Side-chain replacements in an antibody Fv modelled against Pantoea YcgZ

The starting design is an antibody Fv that sits against a largely helical, arginine-rich face of its target, the two-component-system connector protein YcgZ from Pantoea. All structures and binding outcomes here are computational estimates, and none has been measured.

Target sequence: MPDKSSETLSCTLREQHLSDEAAIRYLTVGKIVCELMSAEKPINRKAICCKLLKRLEHAGCQEEERVYYRLIRMLFGRY

Starting design: VH: EVKLEESGGGLVQPGGSMKLSCAASGFTFSDYLMNWVRQSPEKGLEWVAEIQSMGDIVAIYYAESVKERFTILRDDSKSSVYLQMNSLRAEDTGIYYCSRPPDGDDEDYDMVMGVWGAGTTVTVSS VL: DIQMTQSPTSLSASVGETVTITCRTSENINNEITWYQQKQGKSPQVLVYNNDKLDDGVPSRFSGSGSGTQYSLKINSLQPEDFGTYYCQHYYRLPWTFGGGTKLEIK

Numbering runs sequentially along each chain. Antibody residues are marked heavy or light, and all others belong to the target. At the centre, target Tyr69 lies among heavy Tyr61, heavy Met111, light Leu94 and light Trp96. On one side, heavy Met54 and heavy Gln52 cover target Phe76, and heavy Asp56 pairs with target Lys46. On the other, light Glu32 forms salt bridges with target Arg66 and Arg70. Each round modifies the best design so far, called the reference, and is compared with it.

Round 1 combines heavy Glu50Arg and heavy Asp56Arg. The glutamate hydrogen-bonds to target Tyr69 and pairs with Arg73, while the aspartate pairs with Lys46. Predicted affinity is much lower, and the variant cannot be placed reliably on the target. Both replacements put positive charge opposite positive charge, so repulsion is a likely cause.

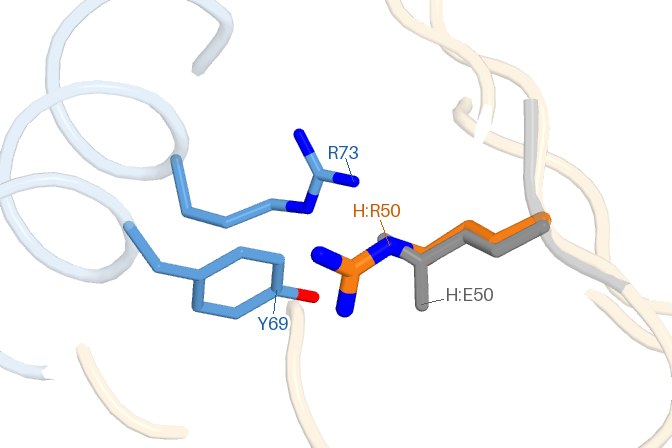
Heavy Glu50Arg on the reference pose near target Tyr69 and Arg73, with the old side chain gray, the new one orange and target residues blue. The close-ups each come from a single predicted structure, whose polar contacts are dashed; only those that persist from model to model count as bonds in the text.

Round 2 makes heavy Glu50Val, again opposite target Tyr69 and Arg73, and light Tyr92Ile, where the tyrosine rests against Arg66 and hydrogen-bonds to it through its backbone. The pair lowers predicted affinity sharply. No dependable pose emerges, but losing a polar group, a flat ring or both may be responsible.

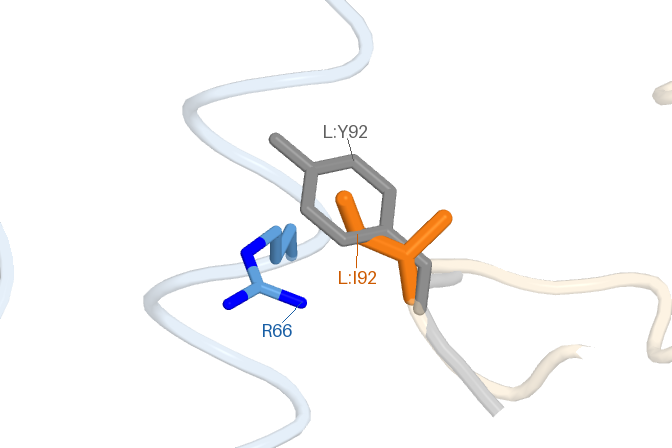
Light Tyr92Ile on the reference pose, beside target Arg66.

In round 3, heavy Glu50Tyr and light Leu94Tyr replace a hydrogen-bond partner and a packing partner of target Tyr69. Predicted affinity is about the same. Light Tyr94 still meets Tyr69, whereas heavy Tyr50 finds no lasting contact. The pose shifts, pairing heavy Asp108 with Arg73 and bringing heavy Ala59 against Phe76, which may offset the lost contacts.

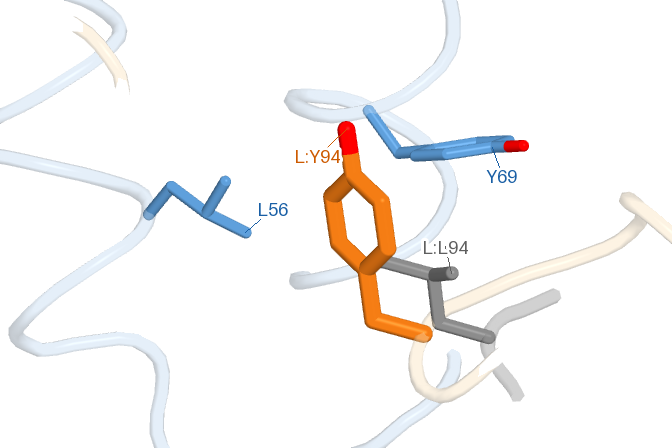
Light Leu94Tyr with target Leu56 and Tyr69.

Round 4 introduces heavy Leu33Gln and light Trp96Glu, at residues that lie against target Arg73 and Tyr69, respectively. The variant has lower predicted affinity, and its placement is uncertain. Exchanging hydrophobic side chains for polar ones plausibly loosens the centre of the interface.

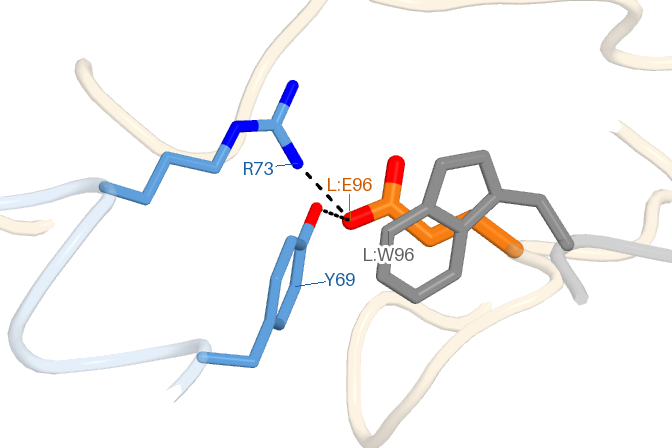
Light Trp96Glu with target Tyr69 and Arg73.

Round 5 tests heavy Tyr32Pro and heavy Ala59Glu. The tyrosine has no consistent target contact, and the alanine only grazes Leu53. Predicted affinity is essentially unchanged. Heavy Glu59 packs against Leu53 and heavy Pro32 brushes Gly77, but heavy Glu50 loses its salt bridge to Arg73, and some packing at Lys46 and Cys50 disappears. Gains and losses may cancel.

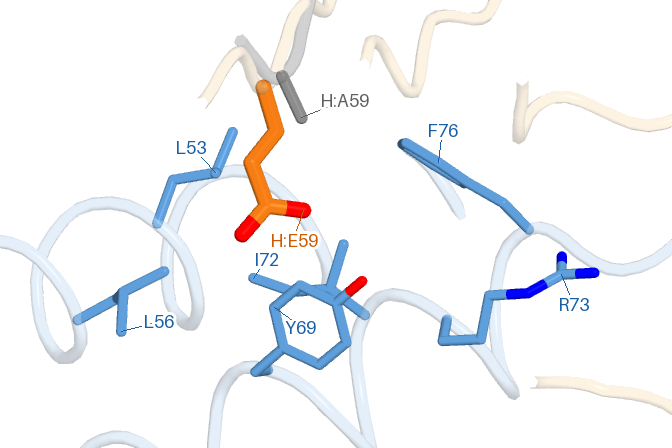
Heavy Ala59Glu with target Leu53, Leu56, Tyr69, Ile72, Arg73 and Phe76.

Heavy Leu33Ile and heavy Ser53Thr make up round 6. The leucine contacts target Arg73, and the serine lies at the edge of Phe76. Predicted affinity holds level. Both new residues keep these contacts, as suits conservative replacements. The salt bridge from heavy Glu50 to Arg73 is again lost, suggesting that it is dispensable.

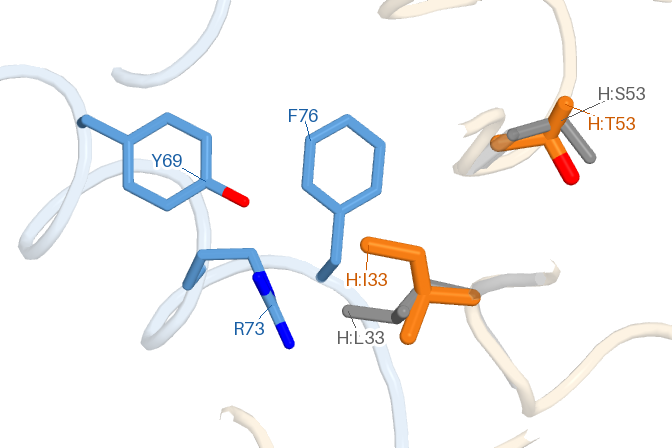
Heavy Leu33Ile and heavy Ser53Thr with target Arg73 and Phe76.

Round 7 pairs heavy Glu50Leu, facing target Tyr69 and Arg73, with heavy Gly104Ser, at a glycine without a regular target partner. Predicted affinity is lower, and the pose is unresolved. Leucine cannot keep the side-chain hydrogen bond to Tyr69 and may lack the compensation seen with tyrosine, although the serine could also disturb its loop.

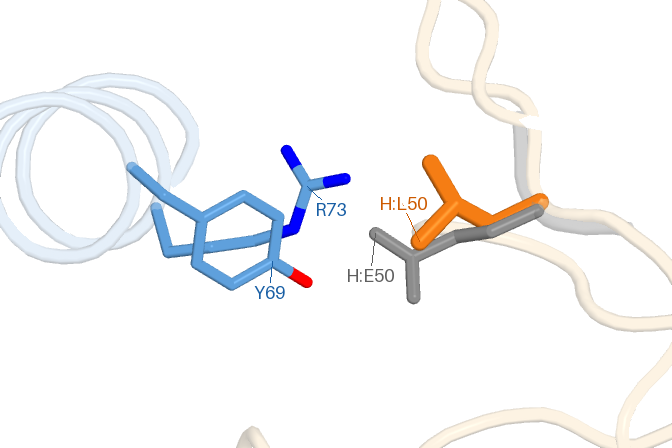
Heavy Glu50Leu on the reference pose, near target Tyr69 and Arg73.

In round 8, heavy Ser53Tyr alters a marginal contact with target Phe76, and light Tyr92Asp replaces the ring lying on Arg66. The result is much lower predicted affinity, with no trustworthy pose. An acid near arginine is thus no guarantee of improvement. The ring may matter more than charge, or the new tyrosine may crowd its surroundings.

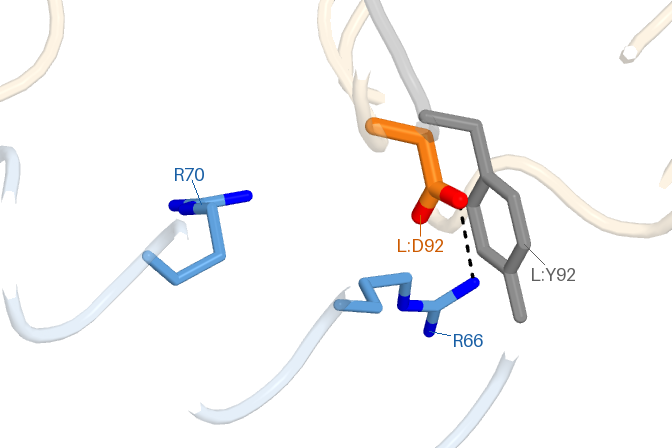
Light Tyr92Asp with target Arg66 and Arg70.

Round 9 brings heavy Asp31Glu and light Arg93Phe. The aspartate scarcely reaches target Phe76, while the arginine packs against and hydrogen-bonds to Gln62. Predicted affinity is higher, and this variant becomes the reference. Heavy Glu31 now lies against Arg78, and light Phe93 retains the packing at Gln62 without the hydrogen bond. Longer reach and less positive charge near a basic surface could each help, but their effects are not separated.

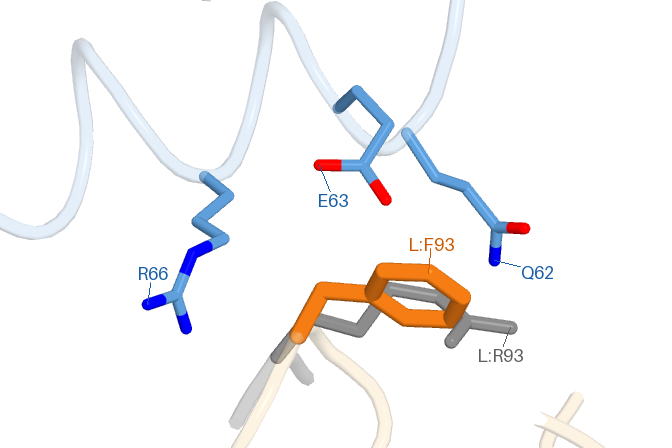
Light Arg93Phe with target Gln62, Glu63 and Arg66.

Round 10 tries heavy Val58Ile, at a residue skimming target Leu53, and heavy Glu107Pro, at one with no persistent contact. There is no appreciable change in predicted affinity, and neither is kept. The new side chains remain just as peripheral, which probably explains the tolerance.

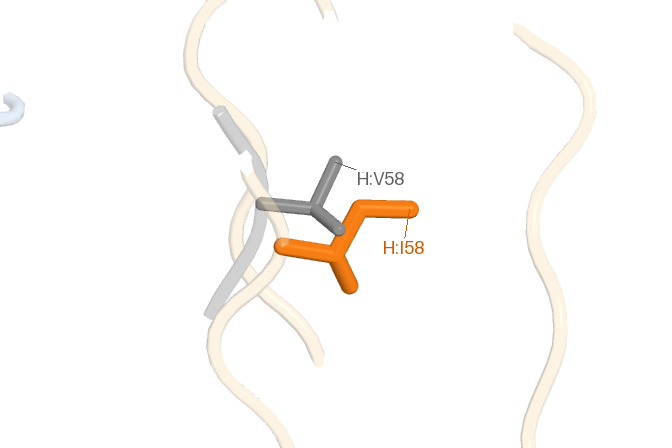
Heavy Val58Ile, with no target residue near enough to draw.

Round 11 combines heavy Ala59Met and heavy Met111Leu. The alanine lightly touches target Leu53, Ile72 and Phe76, and the methionine spans Tyr69, Arg70 and Arg73. Predicted affinity comes out lower. Heavy Leu111 keeps the same partners and heavy Met59 reaches Tyr69, Ile72 and Arg73, while heavy Tyr61 leaves Leu56. These mixed changes do not clearly explain the decline.

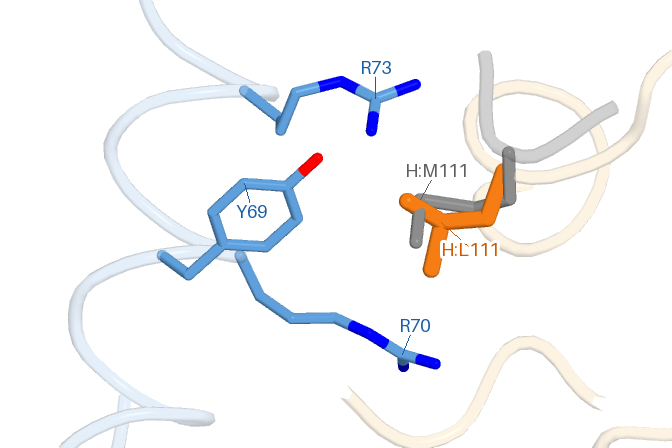
Heavy Met111Leu with target Tyr69, Arg70 and Arg73.

Round 12 repeats heavy Leu33Ile, now with heavy Ser53Asp, at the residues touching target Arg73 and, faintly, Phe76. This time predicted affinity is lower. Both contacts persist, while heavy Met54 leaves Arg45 and heavy Asp56 gains packing at Lys46. Because the isoleucine is tolerated in round 6, the added charge near Phe76 is the likelier cause, though the reference differs between those rounds.

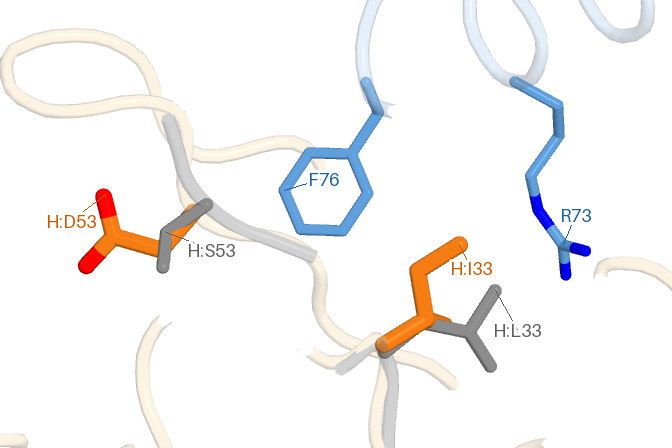
Heavy Leu33Ile and heavy Ser53Asp with target Arg73 and Phe76.

Round 13 makes heavy Asp110Glu and light Pro95Ile. The aspartate pairs with target Arg78 and bonds to Arg73 through its backbone, and the proline just reaches Gln62. Predicted affinity is far lower, and no reliable arrangement is found. The longer acid may misplace its charge, or the proline may be needed to shape its loop.

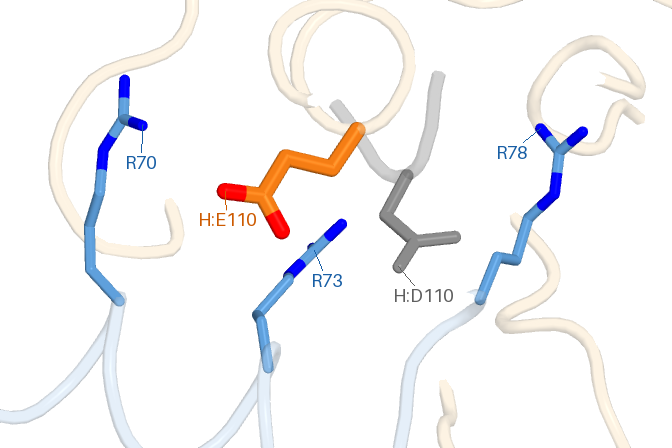
Heavy Asp110Glu with target Arg70, Arg73 and Arg78.

Round 14 joins heavy Gln52Arg with light Tyr92Phe. The glutamine rests on target Phe76, and the tyrosine holds Arg66 and, in this reference, hydrogen-bonds to Glu63. Predicted affinity is much higher, and both replacements pass into the reference. Light Phe92 gives up the Glu63 bond but keeps its hold on Arg66. Heavy Arg52 hydrogen-bonds to Tyr69 and the backbone of Gly77, and lies along Arg73, Phe76 and Tyr79.

Nearby, heavy Leu33 moves from Arg73 to Arg78, forming a backbone-to-backbone hydrogen bond, and heavy Glu31 meets Tyr79. This fuller grip on the target's C-terminal loop plausibly outweighs both the like charge beside Arg73 and the loss of the heavy Glu50 salt bridge, although neither replacement is tested alone.

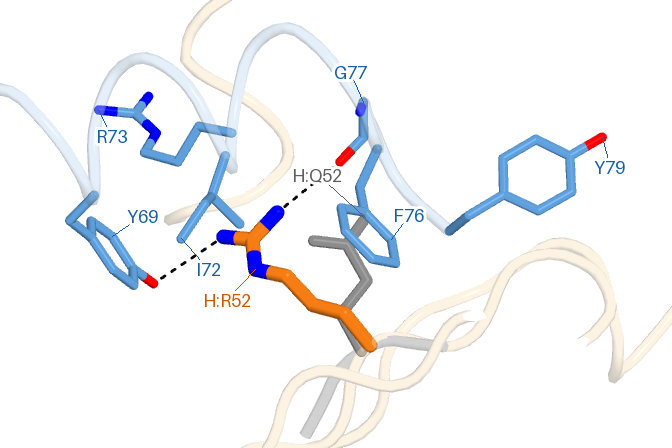
Heavy Gln52Arg with target Tyr69, Ile72, Arg73, Phe76, Gly77 and Tyr79.

In round 15, the replacements are heavy Tyr32Leu and heavy Asp110Asn. The tyrosine now packs against and hydrogen-bonds to target Arg78, and the aspartate pairs with Arg73. Predicted affinity ends up much lower. Heavy Leu32 merely grazes Phe76, and heavy Asn110 holds Arg73 only through its backbone. Heavy Leu33 also releases Arg78, so a loosened terminal loop may contribute, despite new salt bridges from heavy Glu31 to Arg45 and heavy Glu50 to Arg73.

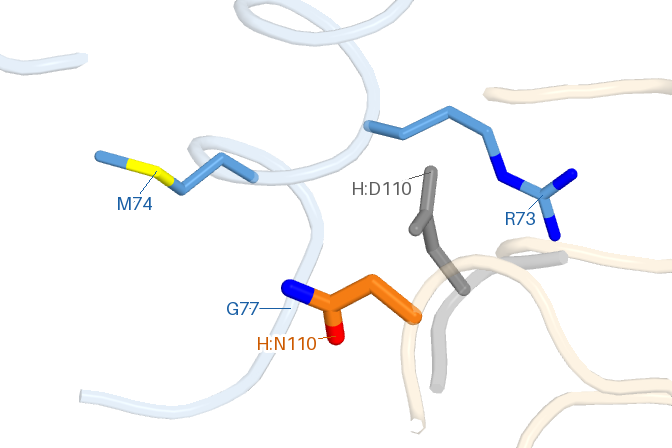
Heavy Asp110Asn with target Arg73, Met74 and Gly77, the reference overlaid on the variant's pose.

Round 16 applies heavy Tyr32Asp and heavy Glu50Lys to hydrogen-bond partners of target Arg78 and Tyr69, respectively. The variant's predicted affinity is far lower, and its position cannot be established. Likely causes include removing the ring beside Arg78 and adding a lysine near both heavy Arg52 and target Arg73.

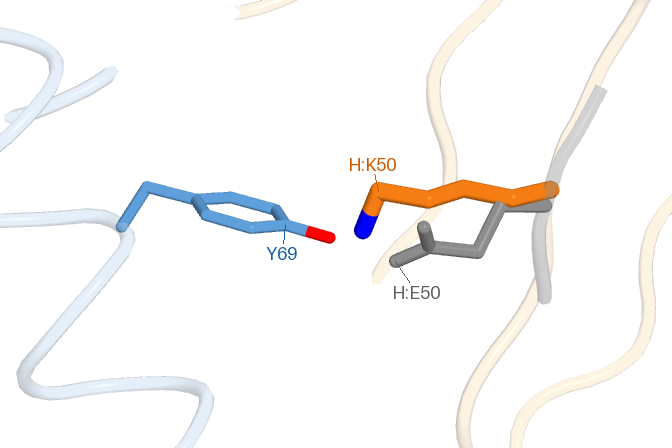
Heavy Glu50Lys on the reference pose, near target Tyr69.

Round 17 restores two starting residues through heavy Arg52Gln and light Phe93Arg. The arginine links target Tyr69 to the terminal loop, and the phenylalanine now covers Gln62, Glu63 and Arg66. Predicted affinity is much lower. Heavy Gln52 contacts only Phe76, light Arg93 contacts only Gln62, and the backbone bond from heavy Leu33 to Arg78 is gone. At least one of the two removed side chains therefore appears important.

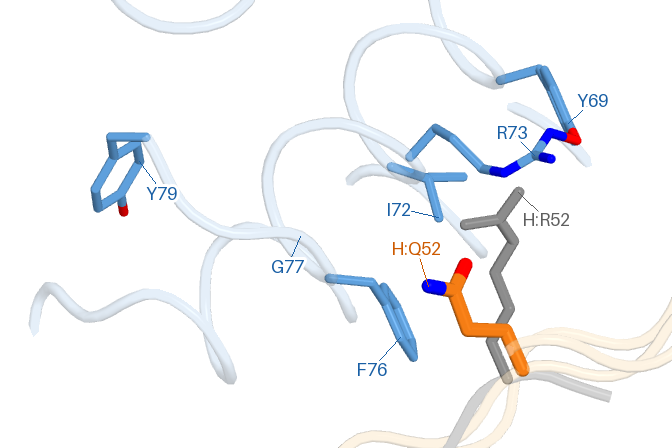
Heavy Arg52Gln with target Tyr69, Ile72, Arg73, Phe76, Gly77 and Tyr79.

The best design overall is that of round 14, which carries heavy Asp31Glu, heavy Gln52Arg, light Tyr92Phe and light Arg93Phe. Its predicted affinity is much higher than that of the starting design, and its interface is modelled with confidence.

Final design: VH: EVKLEESGGGLVQPGGSMKLSCAASGFTFSEYLMNWVRQSPEKGLEWVAEIRSMGDIVAIYYAESVKERFTILRDDSKSSVYLQMNSLRAEDTGIYYCSRPPDGDDEDYDMVMGVWGAGTTVTVSS VL: DIQMTQSPTSLSASVGETVTITCRTSENINNEITWYQQKQGKSPQVLVYNNDKLDDGVPSRFSGSGSGTQYSLKINSLQPEDFGTYYCQHYFFLPWTFGGGTKLEIK

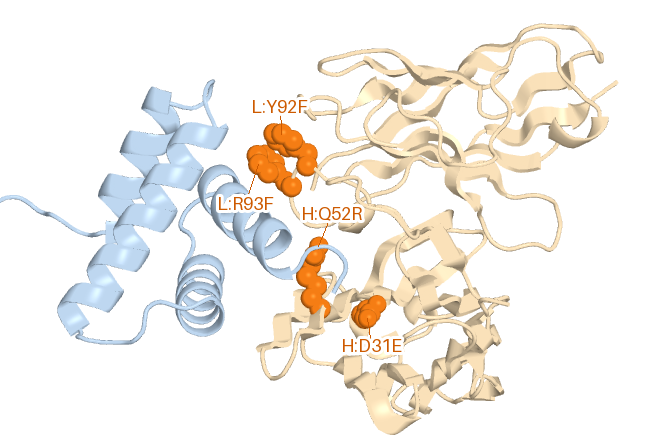
The final complex, with the target pale blue, the antibody pale orange and side chains that differ from the start as orange spheres.

The predictions favor a binder that surrounds target Tyr69 and Phe76 with hydrophobic surface and also holds the loop from Gly77 to Tyr79. Heavy Tyr61, heavy Met111 and light Trp96 enclose Tyr69, while heavy Met54 and heavy Ile57 cover Phe76. The loop is engaged by a long hydrogen-bond donor at heavy Arg52, an acid at heavy Glu31, a ring at heavy Tyr32 and the backbone of heavy Leu33. Aromatic residues at light positions 92 and 93 suit the surface around Arg66, and acids at heavy positions 56, 108 and 110 and light position 32 meet the target's basic side chains.

Because every replacement comes in a pair, preferences at single positions remain inferences. With that limit, the predictions disfavor basic or aliphatic residues at heavy position 50, charge reversal at heavy Asp56, aspartate or tyrosine at heavy position 53, and removal of the rings at light positions 92 and 96. They also favor leaving heavy Asp110 and light Pro95 intact, and keeping heavy Tyr32 once it engages target Arg78.